The target is a YgjP-like metallopeptidase domain-containing protein from Demequina: MRGGFSNSSHTVLDMPRTNAEYRSGATAPEYTLTRKRMRTIRLRVVPPTGELKVSAPHATSVARIDAFVASKTRWIAARRAEIEGMAPRLEHGVQAEACREELEAWLEDLLPHWCERFGVEQPHISLRIMRSQWGSCRAATQRITLNLELARRGHDMAEYVLVHELSHLLEMNHGPRFYALMDRHLPDWRERKARLGRL

The starting design is an 87-residue minibinder: MKLFKDEDGEVFKPSEHTGGLGPEIPDEVVEKARNKEPLTEEDIEAAEVISDITPEFFAEAIRLVLAAGLDLQAKYIFFDGLEIVEE

At the site, binder Gly19 and Leu21 pair backbone to backbone with the target strand running from Trp134 to Cys137. Acidic binder side chains meet target Lys36, Arg128, Arg138 and Arg143, while other binder residues rest against the target loop from Met172 to His174. All structures here are predicted, and every verdict on binding is computed from them rather than measured. Each design is made from, and compared with, the best so far, called the template.

What happens with tyrosine in place of Asp80, in a binder loop?

Result: The predicted effect is negative. Asp80 hydrogen-bonds to the backbone of target Arg131, and with tyrosine the binder has no reliable placement. A bulky ring may be a poor substitute for that short polar link.

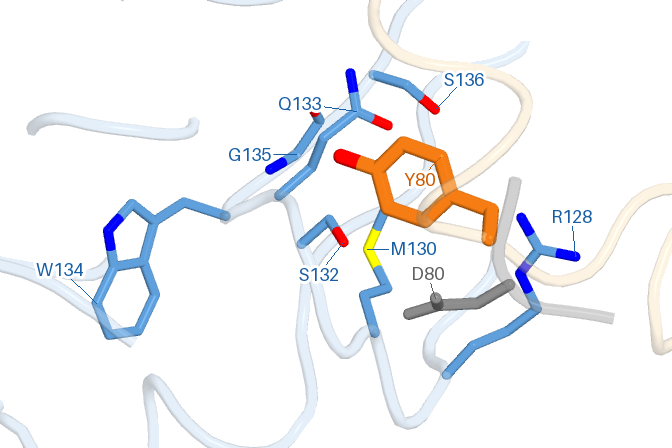
Tyrosine in place of Asp80, laid onto the template's pose near target Met130 and Gln133, with the old side chain gray, the new one orange and target residues blue. These views use one predicted model apiece and draw its polar contacts as dashes; the text counts only contacts that most of the models share.

How does tyrosine fare in place of Gln73, in the binder's fourth helix?

Result: It is computed to be unfavorable. Gln73 lies against target Met172 and hydrogen-bonds to Asn173, something a rigid ring may be unable to copy. The new pose is uncertain.

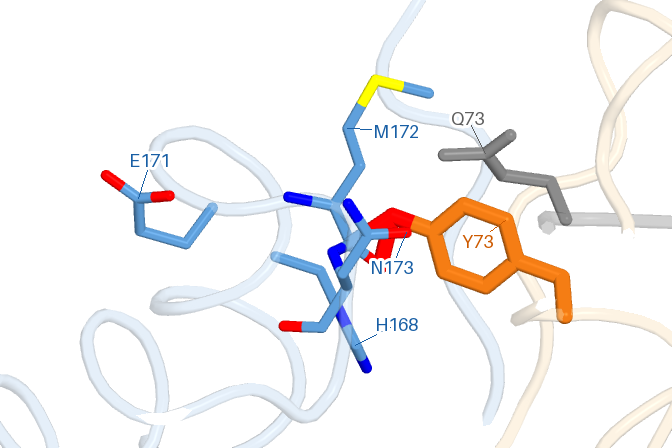
Tyrosine in place of Gln73, with target Met172 and Asn173.

What about valine in place of the binder's loop residue Leu70?

Result: The predicted effect is strongly negative, and no dependable pose emerges. Leu70 only grazes target Met172, so its contacts do not explain a loss this large.

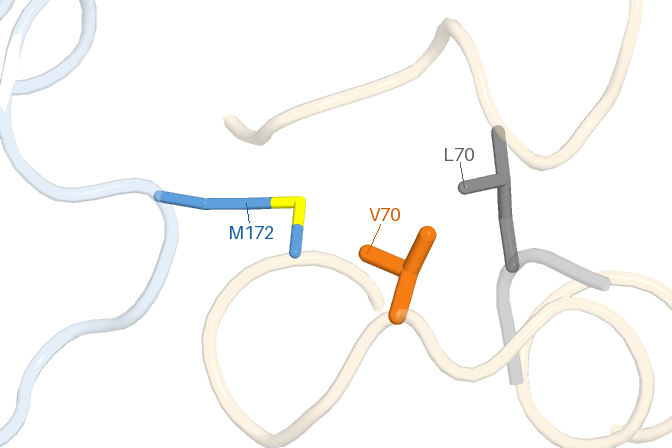
Valine in place of Leu70, with target Met172.

Suppose the binder takes isoleucine in place of strand residue Leu21 and lysine in place of helical Glu45?

Result: The predicted effect is about neutral, and the template stays. Isoleucine keeps leucine's backbone bonds and its packing against target Trp134, Tyr160, Val161 and His164. Lysine gives up the salt bridge to target Lys36. As the pose shifts, binder Glu10 loses its bridge to target Arg143 and binder Glu48 gains one to target Arg198, perhaps in compensation.

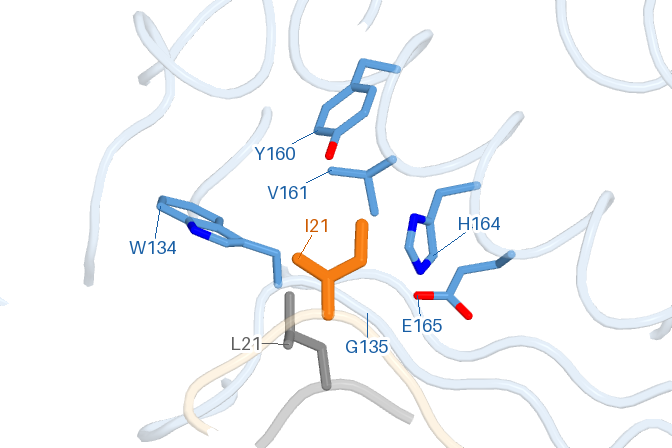
Isoleucine in place of Leu21, with target Trp134, Tyr160, Val161 and His164.

What follows from valine in place of Thr18, in a binder loop?

Result: The mutation is computed to be unfavorable, leaving the pose in doubt. Thr18 packs against target Arg138, His168 and Met172 and hydrogen-bonds to the Ala139 backbone. Valine has a similar shape but no hydroxyl, suggesting that this bond matters.

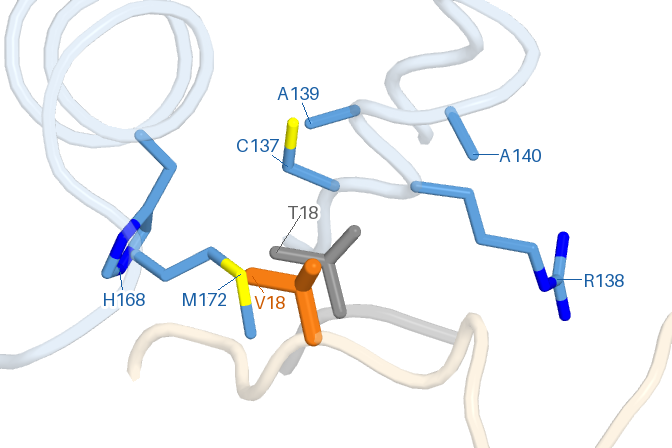
Valine in place of Thr18, with target Ala139, His168 and Met172.

How does the binder's third strand respond to tryptophan in place of Gly19?

Result: The predicted effect is sharply negative. Gly19 pairs with the backbone of target Cys137, and the variant finds no trustworthy pose. So close an approach probably leaves no room for an indole.

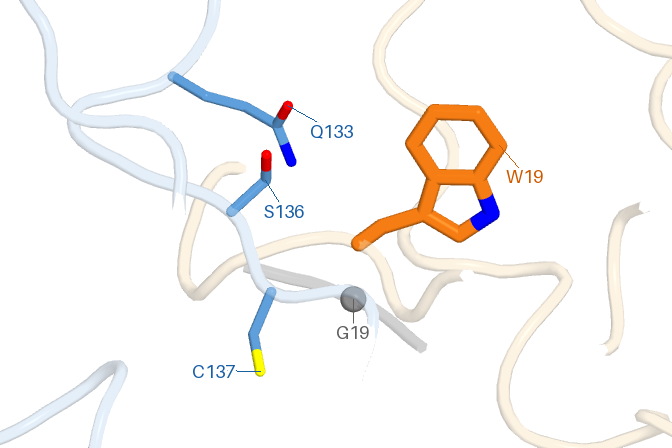
Tryptophan in place of Gly19, laid onto the template's pose beside target Ser136 and Cys137.

And histidine in place of Pro23, in the nearby binder loop?

Result: This design is computed to be highly unfavorable, with no settled placement. Pro23 merely brushes target Ser132, so contacts explain little; its ring may help hold the loop's shape.

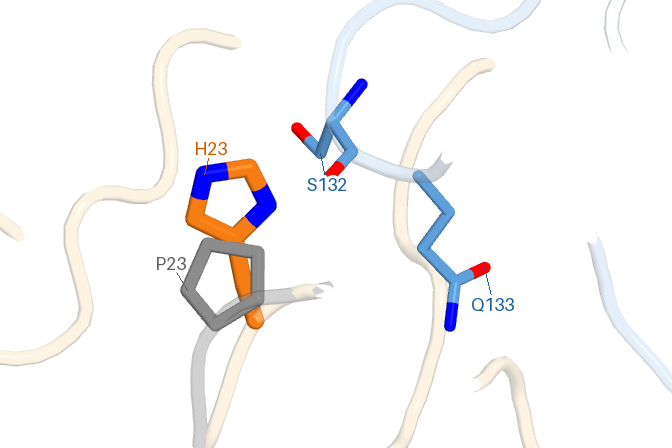
Histidine in place of Pro23, laid onto the template's pose near target Ser132 and Gln133.

What if the binder has proline in place of strand residue Asp6 and tyrosine in place of loop residue Ile50?

Result: The predicted effect is strongly negative, and the pose is unreliable. Proline cannot make Asp6's salt bridge to target Arg138 and may distort the strand. Tyrosine adds bulk where Ile50 skims target Arg89, Arg131 and Ser132. Either could be responsible.

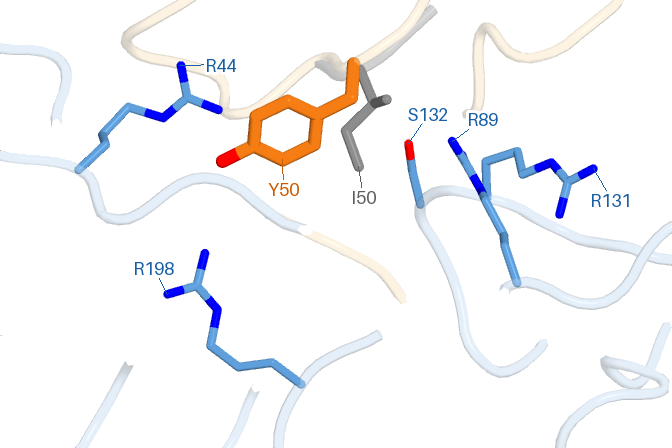
Tyrosine in place of Ile50, laid onto the template's pose near target Arg89, Arg131 and Ser132.

How do the binder's strands take tyrosine in place of Phe12 and phenylalanine in place of Leu21?

Result: The pair is computed to be very unfavorable, yielding no credible pose. Phe12 rests on target Arg138, and Leu21 sits among target Trp134, Tyr160, Val161 and His164. That pocket accepts isoleucine and may be too tight for a ring, though the added hydroxyl at position 12 could also contribute.

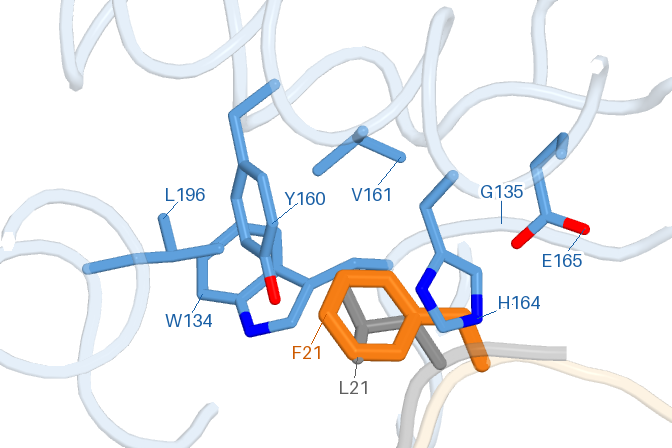
Phenylalanine in place of Leu21, with target Trp134, Tyr160, Val161 and His164.

What comes of histidine in place of Glu48 and asparagine in place of Phe78, both in binder loops?

Result: The predicted effect is strongly positive, and this becomes the template. Glu48 has no lasting partner, whereas histidine packs against target Arg198. Asparagine keeps Phe78's contact with target Gln133 but releases Met130. The pose shifts, bringing binder Glu41 onto target Arg42 and binder Asp52 into a salt bridge with target Lys36. The gain may come from this reseating, and neither mutation can be credited alone.

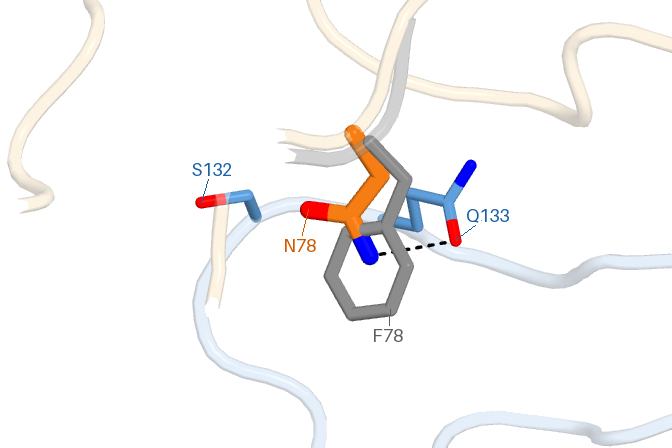
Asparagine in place of Phe78, with the old binder laid onto the new pose beside target Ser132 and Gln133.

What about alanine in place of helical Ile44 and threonine in place of Ser51 in a binder loop?

Result: Together they are computed to be highly unfavorable. Ile44 packs against target Arg42, and Ser51 makes a backbone hydrogen bond to it; neither replacement keeps a steady contact. The binder moves, its Asp80 reaching target Met130 while its Asp52 loses target Lys36. The hold on Arg42 appears valuable.

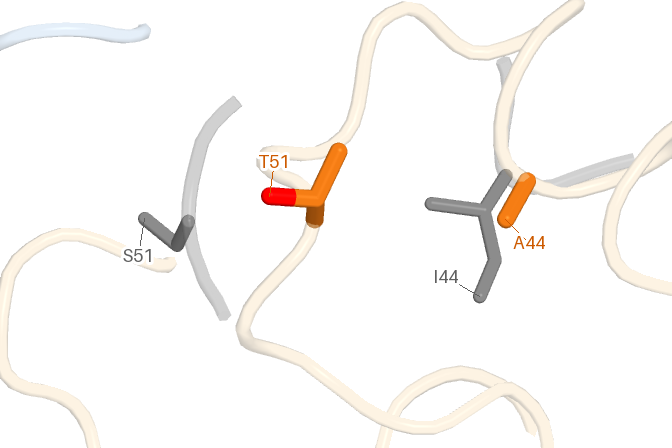
Alanine in place of Ile44 and threonine in place of Ser51, with the old binder laid onto the new pose and no target residue near enough to draw.

How does serine do in place of the binder's Asn78?

Result: The predicted effect is markedly negative. Both side chains touch target Gln133, although binder Glu41 now leaves target Arg42. The local contacts do not account for so large a drop.

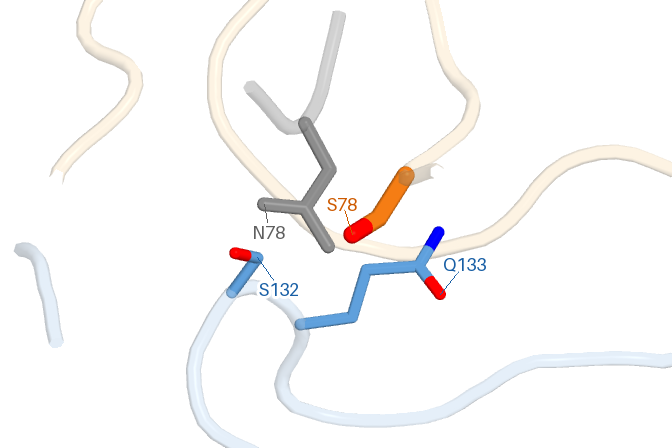
Serine in place of Asn78, with target Ser132 and Gln133.

Suppose the binder's loops carry tryptophan in place of Ile50 and valine in place of Leu70?

Result: This is computed to be very unfavorable. Tryptophan keeps Ile50's contact with target Arg131 and reaches Pro47, Arg79 and Met86, but loses the backbone bond to Arg44. Valine lets go of target Met172. In the shifted pose, binder Thr18 gains target Arg138 and binder Glu41 loses target Arg42. Since Val70 also fares badly alone, tryptophan need not be the cause.

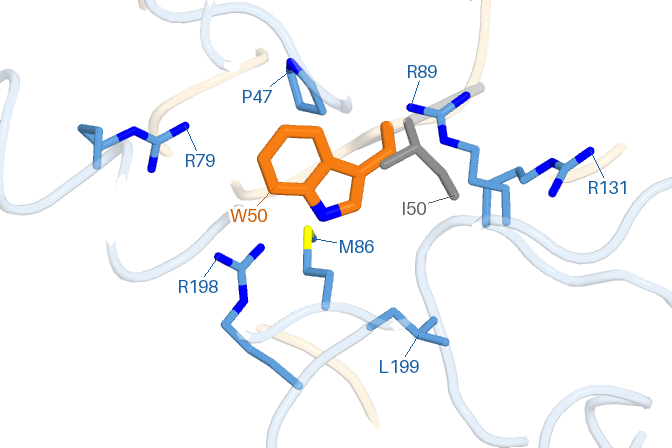
Tryptophan in place of Ile50, with the old binder laid onto the new pose near target Pro47, Arg79, Met86 and Arg131.

What happens to the binder with glutamine in place of Phe12 and glycine in place of Gln73?

Result: The predicted effect is negative. Glutamine scarcely reaches target Arg138, where the phenyl ring packs. Glycine drops Gln73's packing on target Asn173 and hydrogen bonds to His174, and may loosen the helix. As the pose moves, binder Leu72 meets target Gly175, but binder Glu7 loses its salt bridge to target Arg128.

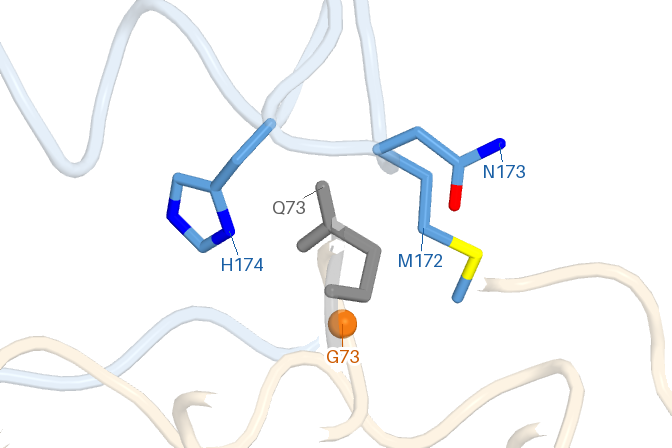
Glycine in place of Gln73, with target Asn173 and His174.

And glutamate in place of Leu72, in the binder's fourth helix?

Result: The mutation is computed to be favorable and is carried forward. Leucine only packs against target His174, while glutamate hydrogen-bonds to it and packs against Asn173, plausibly a better match for this polar loop. Binder Ile50 also gains a backbone bond to target Ser132, and binder Asp80 a contact with target Met130.

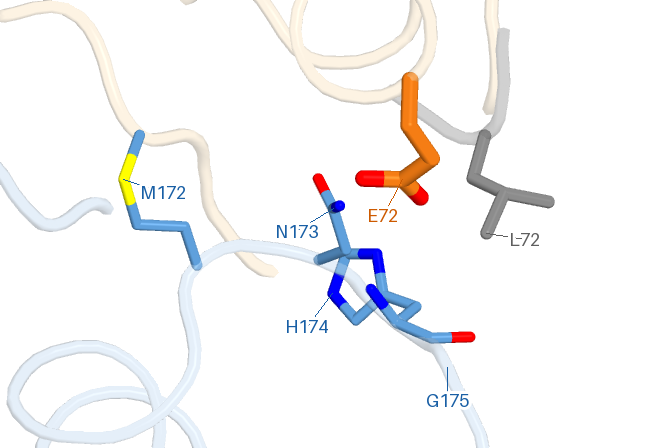
Glutamate in place of Leu72, with target Asn173 and His174.

This design, carrying His48, Glu72 and Asn78, is the best overall, with a confidently modelled interface and a large predicted gain over the start: MKLFKDEDGEVFKPSEHTGGLGPEIPDEVVEKARNKEPLTEEDIEAAHVISDITPEFFAEAIRLVLAAGLDEQAKYINFDGLEIVEE

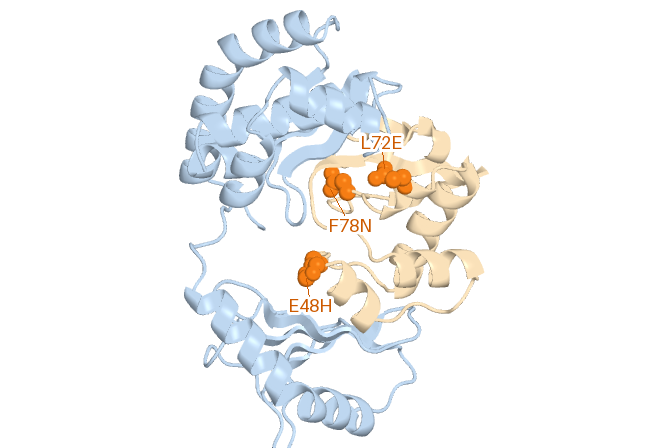
The final complex, with the target pale blue, the binder pale orange and the side chains that differ from the start as orange spheres.

The predictions favor a binder that pairs with target Trp134 to Cys137, using glycine at binder position 19, an aliphatic side chain at 21 and threonine's hydroxyl at 18. Along the target's Met172 to His174 loop, they favor leucine at 70 and hydrogen-bonding glutamate and glutamine at 72 and 73.

The target's basic surface is met by binder Asp6 and Phe12 at Arg138, Asp8 at Arg128, Asp52 at Lys36 and Arg44, and Ile44 and Ser51 at Arg42. Binder His48 and Asn78 are favored as a pair, and Asp80 and Pro23 are worth keeping. The predictions argue against large rings at binder positions 19, 23, 73 and 80, and less certainly at 21 and 50. They also discourage shortening Leu70 or Asn78, however modest those contacts look.